# Editing a nanobody against cytidine deaminase

Target, cytidine deaminase from Oceanispirochaeta sp. M1: MNMEELMEKARAAAEFSYSPYSKFRVGAALLCKNGEVITGTNIENRSFGLTVCAERNALGTALGKGITEFEALAVSCPDADYAVSPCGACRQVISEFTTDDFPISFQGDKGEVVNRTMSELFPDNALNELKD

Starting binder, a 119-residue nanobody: QVQLVESGGGLVQPGGSLRLSCAASGSTSNIGLMGWYRQAPGEQRESVASMGRRGNADYADSVKGRFTISRDNAKNTVALQMNSLKPEDTAVYYCHAIDQDDYILYDYWGQGTQVTVSS

Here is the predicted structure of the unmutated complex.
């Protein structure tokens, strides 16, 4: 499965977003090493600081199913006409379960698929020593 | 399980029009995305157009302004209106759907329908 295909799955996931306040849908597709693609959506709260990102929900769902090894992540924001990349909190959380070369895709400024590695998104991770 | 059946392909002259249709059956309640791919001989399969449940459409650059996708969620159908057809649009067109079941995303494909634009 290539990253464009994974992004299309993330776009499908966004259709199930809970985003009644901002109307900003986010979908995530988490490709697992067992071949399954786990969906995640944002869960918006009226207190925006309590909103949960699609990426973290996909990860939580995978972990709840007993899946701990991942191949790639895609994040889609079909309502945006600008680049949307994972937030800093999601970069930290995802880095717990991924290697430096783990591929992550998201939407660029022109709607193109932007491909990055975990280390490109989260350089100089001060907590890596604790992962060992 | 989702089954997809396409119709509407055929032979058309350059500048002509065709309308493709696809009906989904089976366990269709969680189909998030429906759309069309095409594959010309010797080429890789490429996305043409897709539409989410809320009506947002996405198009390949090569078909923008000429093709229009529409979706009927109640009937679980998707259609592709193809206008101003060119010889390079000649391909097998495949209906495609992405659904989710138990939080896992799955692809489903139709058998394909031939579109031939004769120069």
């Amino acid at each position: 499965m290539n990253m464009e295909e994974l992004m299309e799955k993330a776009r499908a996931a966004a259709e199930f977003s809970y985003s009644p306040y901002s109307k900003f849908r986010v979908g995530a597709a988490l490709l697992c090493k067992n071949g399954e693609v786990i969906t995640g959506t944002n869960i918006e709260n009226r207190s925006f600081g309590l909103t949960v990102c699609a990426e973290r929900n996909a990860l939580g769902t995978a972990l709840g199913k007993g899946i701990t090894e991942f191949e790639a992540l895609a994040v889609s924001c079909p309502d945006a006409d600008y680049a949307v990349s994972p937030c800093g909190a999601c970069r930290q959380v995802i880095s717990e379960f991924t290697t430096d070369d783990f591929p992550i895709s998201f939407q660029g400024d022109k709607g193109e698929v932007v491909n990055r590695t975990m280390s490109e998104l989260f350089p100089d991770n001060a907590l890596n020593e604790l992962k060992d | 399980q989702v089954q997809l059946v396409e119709s509407g392909g055929g032979l058309v002259q350059p500048g002509g029009s065709l309308r493709l249709s696809c009906a989904a059956s089976g366990s269709t309640s969680n189909i998030g995305l429906m759309g069309w791919y095409r594959q010309a001989p010797g080429e890789q399969r490429e996305s043409v157009a897709s539409m989410g449940r809320r009506g947002n459409a996405d198009y390949a650059d090569s078909v923008k302004g000429r093709f229009t996708i529409s979706r009927d969620n109640a009937k679980n159908t998707v259609a592709l209106q193809m206008n101003s057809l060119k010889p390079e649009d000649t391909a097998v067109y495949y209906c495609h759907a992405i659904d989710q079941d138990d939080y896992i995303l799955y692809d489903y494909w139709g058998q394909g329908t031939q579109v031939t634009v004769s120069s």

The site on the target comprised a helical face from Glu5 to Phe16, a strand from Glu36 to Thr39, helical Thr61 and Lys65, and nearby Arg25, Ser76 and Pro78. Numbering is sequential along each chain, with no antibody scheme applied.

All structures and binding effects here were computed and would need experimental confirmation. Each round was compared with the baseline, the best design up to that point.

## Round 1: Asn56→Thr

Per the prediction, Asn56→Thr appeared to boost binding. This CDR2 residue kept its backbone hydrogen bond to the target's Arg11 and gained a hydrogen bond to Arg25. Threonine's compact hydroxyl may have been better placed to meet that arginine than the amide was. Thr56 entered the baseline.

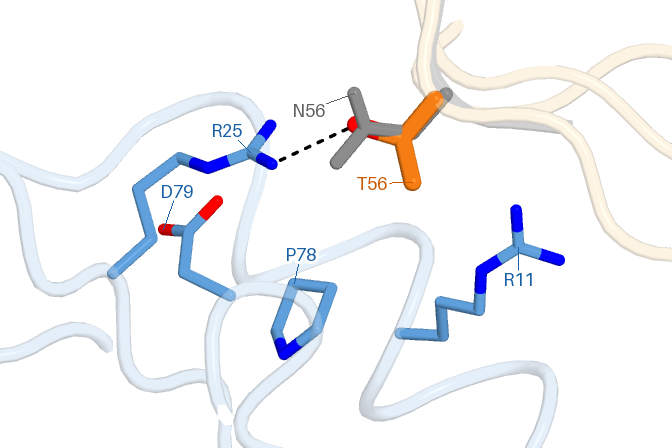
Asn56→Thr with the old side chain in gray, the new in orange, and target Arg11, Arg25 and Pro78 in blue. Each close-up shows one of several predicted models, with close polar atoms joined by dashes; some don't hold up in repeat predictions, and the text doesn't count them.

## Round 2: Tyr106→Trp

Due to Tyr106→Trp, the predicted interaction was severely undermined. The CDR3 tyrosine had only grazed the target's Lys9, and the variant could not be placed reliably on the target. The larger ring may have disturbed the loop, though no contacts showed this. Tyr106 stayed.

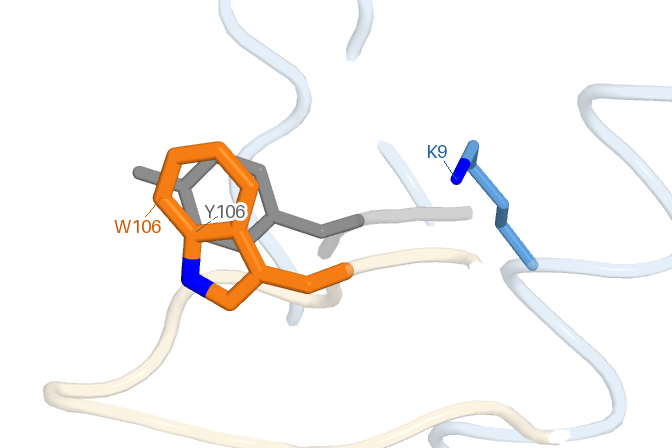
Tyr106→Trp beside target Lys9.

## Round 3: Ser50→Asp/Ala57→Glu/Ile104→Trp

Ser50→Asp/Ala57→Glu/Ile104→Trp amounted to a major predicted setback, with no dependable binding arrangement. In CDR2, Ser50 had lightly touched the target's Glu8 and Arg11, and Ala57 had brushed Arg11. In CDR3, Ile104 had rested on the target's Glu36. Added acid near Glu8 or bulk near Glu36 could have been responsible. All three edits were dropped.

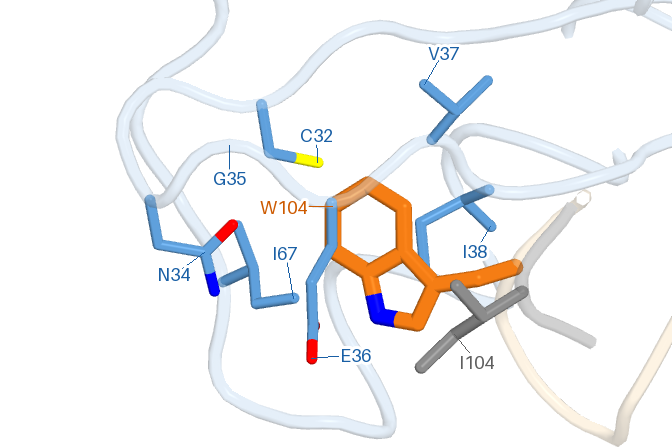
Ile104→Trp, laid onto the earlier design's pose, with target Glu36, Val37 and Ile38.

## Round 4: Asn30→Gly

Once Asn30→Gly was in the sequence, predicted affinity was higher. This CDR1 position made only glancing contact with the target's Phe16 before and after, and the binder's Gln100 lost a hydrogen bond to target Thr39. The contacts did not explain the gain, although glycine's flexibility may have suited the loop. Gly30 was kept.

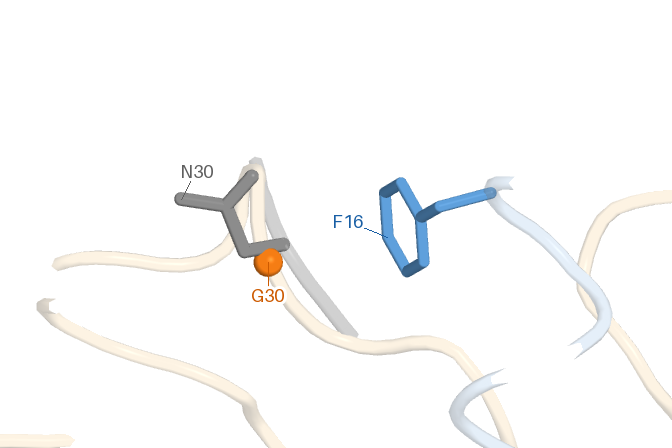
Asn30→Gly near target Phe16.

## Round 5: His96→Tyr/Ile104→Tyr

In the model, His96→Tyr/Ile104→Tyr appeared to compromise binding badly, and the complex could not be predicted with confidence. In CDR3, His96 had sat at the edge of the target's Glu8 and Ile104 against Glu36. This was a second poor result with an aromatic at 104, but again another edit could have caused it. The baseline stood.

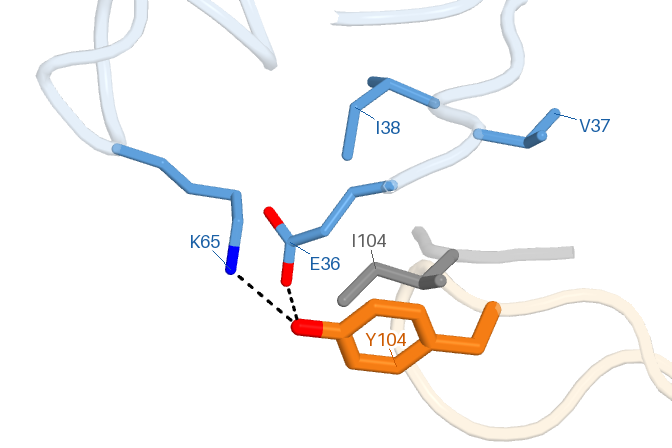
Ile104→Tyr with target Glu36, Val37, Ile38 and Lys65.

## Round 6: Arg53→Lys/Tyr103→Trp

With Arg53→Lys/Tyr103→Trp, the computed interaction was essentially undisturbed. In CDR2, lysine reproduced arginine's backbone hydrogen bond to the target's Glu15 and its packing on Glu15 and Phe16. In CDR3, tryptophan kept the backbone pairing with target Thr39 and the packing on Thr39 and Thr61, but lost Lys65.

Elsewhere, the binder's Arg54 gained packing on Glu15, and Gln100 recovered its bond to Thr39. Backbone bonds can survive a side-chain swap, which may explain the tolerance. Neither edit was adopted.

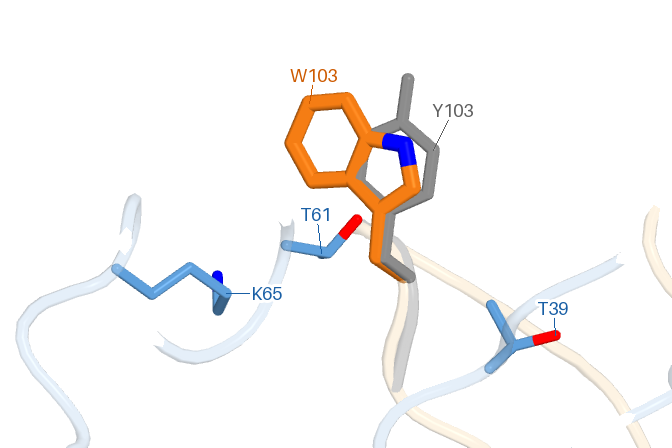
Tyr103→Trp with target Thr39, Thr61 and Lys65.

## Round 7: Asp58→Tyr/Gln100→Ile/Tyr103→His

The predicted result of Asp58→Tyr/Gln100→Ile/Tyr103→His was an improvement. Position 58 in CDR2 traded a salt bridge with the target's Arg11 for packing against it, a common way for an aromatic ring to meet arginine. In CDR3, Ile100 kept the contact with target Phe16 and added Thr39, offering a nonpolar surface where an amide had been.

His103 stopped packing on Thr39 but retained the backbone pairing and its contacts with target Thr61 and Lys65. The binder's Ser47 also gained a hydrogen bond to target Glu8. All three edits were carried forward, with their individual contributions unresolved.

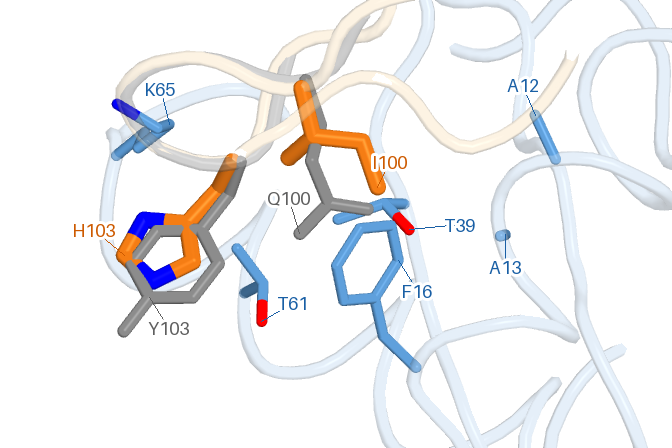
Tyr103→His and Gln100→Ile with target Phe16, Thr39, Thr61 and Lys65.

## Round 8: Gly32→Trp

After Gly32→Trp, expected affinity was much lower. The CDR1 glycine had scarcely reached the target's Ala12, Glu15 and Phe16, whereas tryptophan packed on all three and hydrogen-bonded to Ala12's backbone. The binder's Tyr37 and Arg45 also picked up target Glu5.

However, the binder's Arg53 lost its packing on Glu15 and Phe16, and Arg54 lost its backbone bond to Glu15. The ring probably pushed CDR2 aside, costing more than it added. Gly32 stayed.

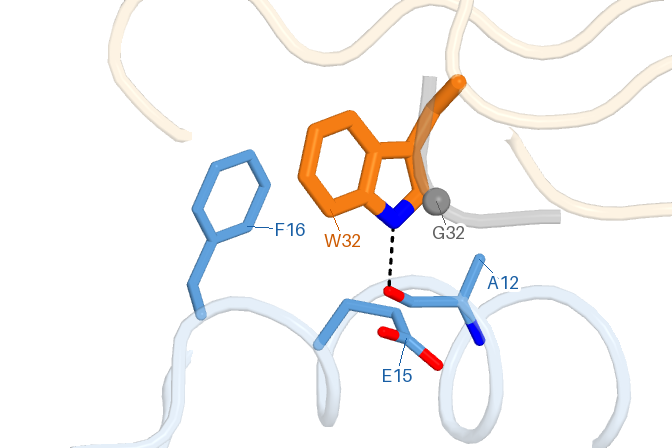
Gly32→Trp with target Ala12, Glu15 and Phe16.

## Round 9: Ile98→Asn/Asp102→Gln/Ile104→Ala

Per the calculation, Ile98→Asn/Asp102→Gln/Ile104→Ala appeared to weaken binding sharply. Of these CDR3 residues, Ile98 had covered the target's Glu8, Lys9 and Ala12, while polar asparagine reached only Ala12. Neutral Gln102 lost both the salt bridge and the backbone bond to target Lys65, and Ala104 no longer reached Glu36.

Hydrogen bonds from the binder's Ser47 to Glu8 and from Arg54's backbone to target Glu15 also disappeared. With packing and charge pairing removed together, the cause could not be isolated. The set was discarded.

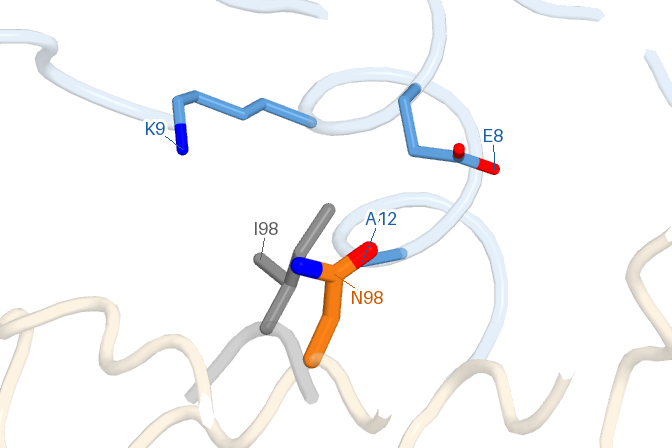
Ile98→Asn with target Glu8, Lys9 and Ala12.

## Round 10: Ile104→Val

Ile104→Val left the modelled interaction about as it was. Valine packed on the target's Glu36 just as isoleucine had, suggesting that the extra carbon contributed little. The baseline retained Ile104.

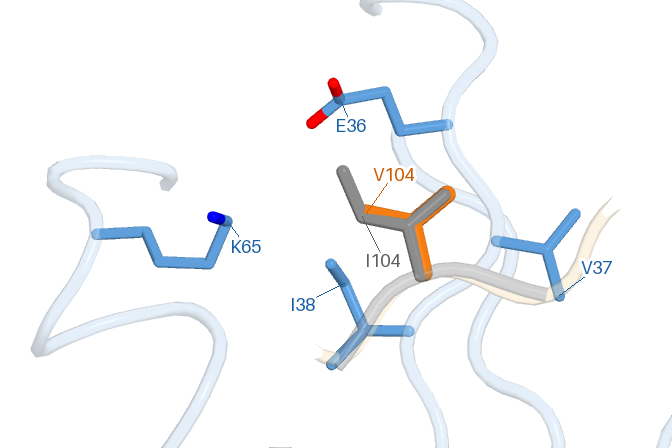
Ile104→Val with target Glu36, Val37, Ile38 and Lys65.

## Round 11: Gly30→Leu/Tyr58→Pro

In summary, Gly30→Leu/Tyr58→Pro was a large predicted setback, and no credible complex emerged. Leucine replaced the CDR1 glycine near the target's Phe16, and proline removed the CDR2 ring that had lain against target Arg11. Either lost flexibility at 30 or proline's backbone constraint at 58 could have mattered. Both edits were rejected.

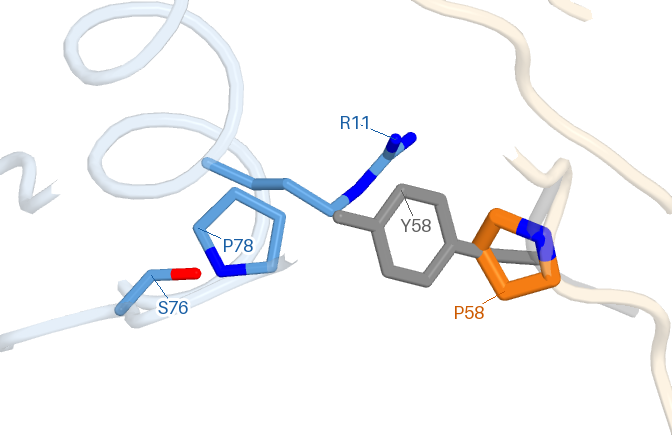
Tyr58→Pro with target Arg11, Ser76 and Pro78.

## Round 12: Arg54→Tyr/Leu105→Ala

With Arg54→Tyr/Leu105→Ala in place, predicted affinity rose. In CDR2, Tyr54 kept the packing and its own backbone bond to the target's Glu15. It gave up arginine's bonds to the backbone of target Glu15 and Ser17, along with the Arg25 contact. This removed a positive charge from beside Arg25, plausibly relieving repulsion.

In CDR3, Ala105 kept the backbone pairing with target Val37 and the packing on Lys9 and Val37, but lost Ala29 and Thr39. The binder's His103 gained another backbone bond to Thr39, while Ile100 left Thr39 and Ile104 left Glu36. A smaller side chain may have let the loop settle against the strand. Both edits joined the baseline, and neither was tested alone.

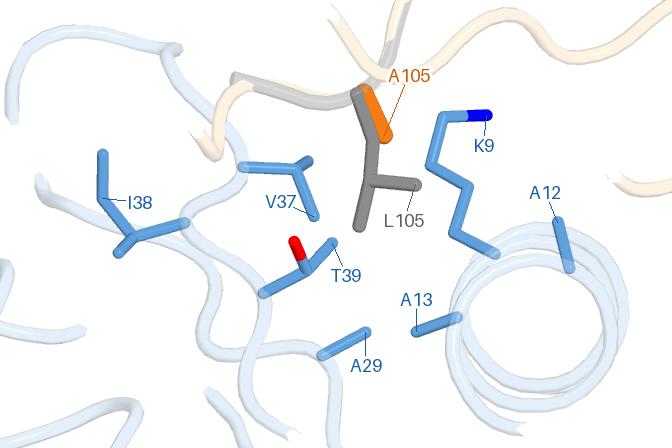
Leu105→Ala with target Lys9, Ala29, Val37 and Thr39.

## Round 13: Gly52→Leu/Tyr54→Phe

According to the model, Gly52→Leu/Tyr54→Phe appeared to be neutral. In CDR2, Gly52 had only skimmed the target's Glu15, while leucine reached Arg11 and Pro78. Phe54 spread over target Ala14, Glu15, Arg25 and Pro78 but lost its backbone bond to Glu15.

The binder's Arg53 swapped its backbone bond to Glu15 for a salt bridge and left target Phe16, and Thr56 lost its bond to Arg25. Gains and losses seemed to cancel, and the baseline was unchanged.

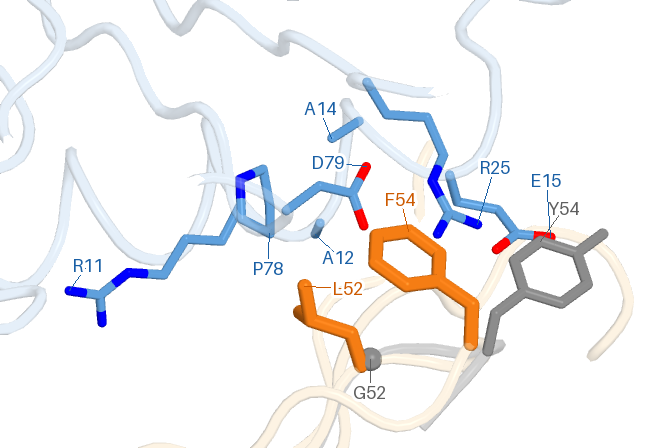
Tyr54→Phe and Gly52→Leu with target Arg11, Glu15, Arg25 and Pro78.

## Round 14: Leu33→Phe/Gly52→Phe/Ile98→Phe

Due to Leu33→Phe/Gly52→Phe/Ile98→Phe, the computed interaction was greatly weakened. Phe33 in CDR1 and Phe98 in CDR3 covered the same target residues as before, Glu8 and Ala12, plus Lys9 for Phe98. Phe52 only brushed target Ala12 and Glu15.

The binder's Arg53 and Tyr54 both lost their backbone bonds to Glu15, and new packing by Ile104 on target Ile38 and Lys65 did not compensate. Three rings together may have crowded the helix. None was kept.

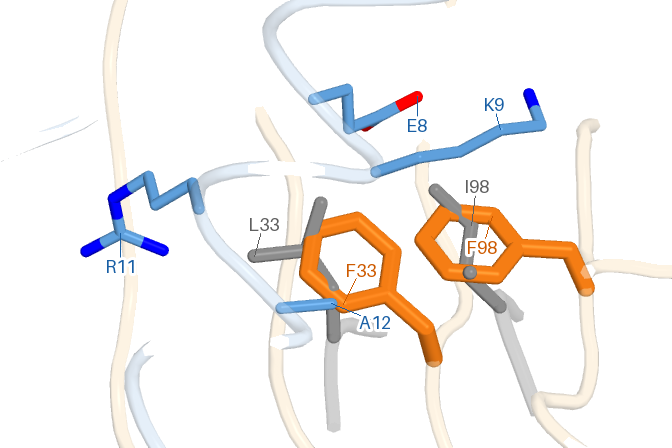
Ile98→Phe and Leu33→Phe with target Glu8, Lys9, Arg11 and Ala12.

## Round 15: Gly30→Ala/Leu33→Pro/Ile100→Val

Gly30→Ala/Leu33→Pro/Ile100→Val came out as a major predicted setback. In CDR1, Ala30 lost the faint contact with the target's Phe16, and Pro33 kept Ala12 but lost Glu8. In CDR3, Ile100 had by now covered target Ala12, Ala13 and Phe16, whereas valine reached only Phe16.

The binder's Tyr54 and Thr56 also lost hydrogen bonds to target Glu15 and Arg25, respectively. Thinner packing or a distorted CDR1 could have been the cause. The edits were dropped.

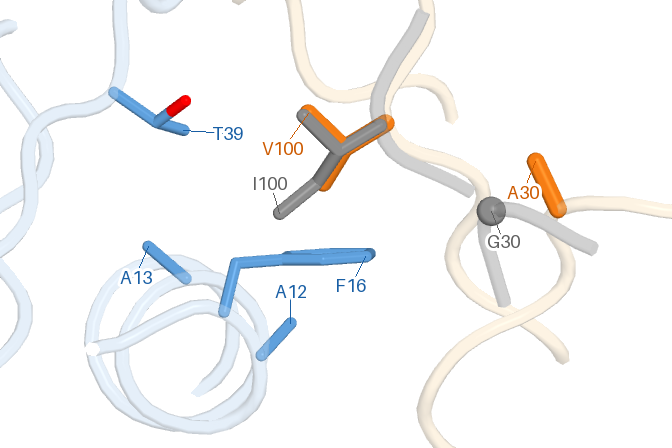
Ile100→Val and Gly30→Ala with target Ala12, Ala13, Phe16 and Thr39.

## The resulting design

The best design came from round 12 and carried Asn30→Gly/Arg54→Tyr/Asn56→Thr/Asp58→Tyr/Gln100→Ile/Tyr103→His/Leu105→Ala. It was predicted to bind far better than the starting nanobody, with a confidently modelled interface.

Final sequence: QVQLVESGGGLVQPGGSLRLSCAASGSTSGIGLMGWYRQAPGEQRESVASMGRYGTAYYADSVKGRFTISRDNAKNTVALQMNSLKPEDTAVYYCHAIDIDDHIAYDYWGQGTQVTVSS

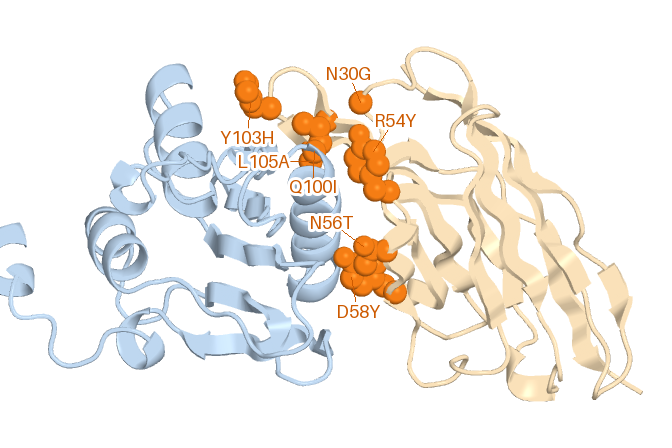
The final complex, with the target in pale blue, the binder in pale orange and side chains that differ from the start as orange spheres.

## What this target wants

The predictions favored aliphatic side chains at binder positions 33, 98 and 100, covering the target's helix around Ala12. Polar partners surrounded that patch: binder Tyr37 and Ser47 bonded to target Glu8, while Asp102 and Asp107 paired with target Lys65 and Lys9.

In CDR3, backbone pairing from 103 and 105 to the target's Thr39 and Val37 seemed to matter more than side-chain size, and isoleucine or valine served at 104. In CDR2, the favored design had backbone bonds from 53 and 54 to target Glu15, an uncharged aromatic at 54, threonine at 56 facing target Arg25, and tyrosine at 58 against target Arg11. Glycine was preferred at 30.

The clearest things to avoid, each tested alone, were tryptophan at binder positions 32 and 106. Combined edits also argued, less directly, against aromatics at 104, prolines at 33 or 58, several new rings against the helix, and stripping CDR3 of its packing and charge together. Added contacts did not improve the predictions when they came at the cost of CDR2's hold on the target's Glu15.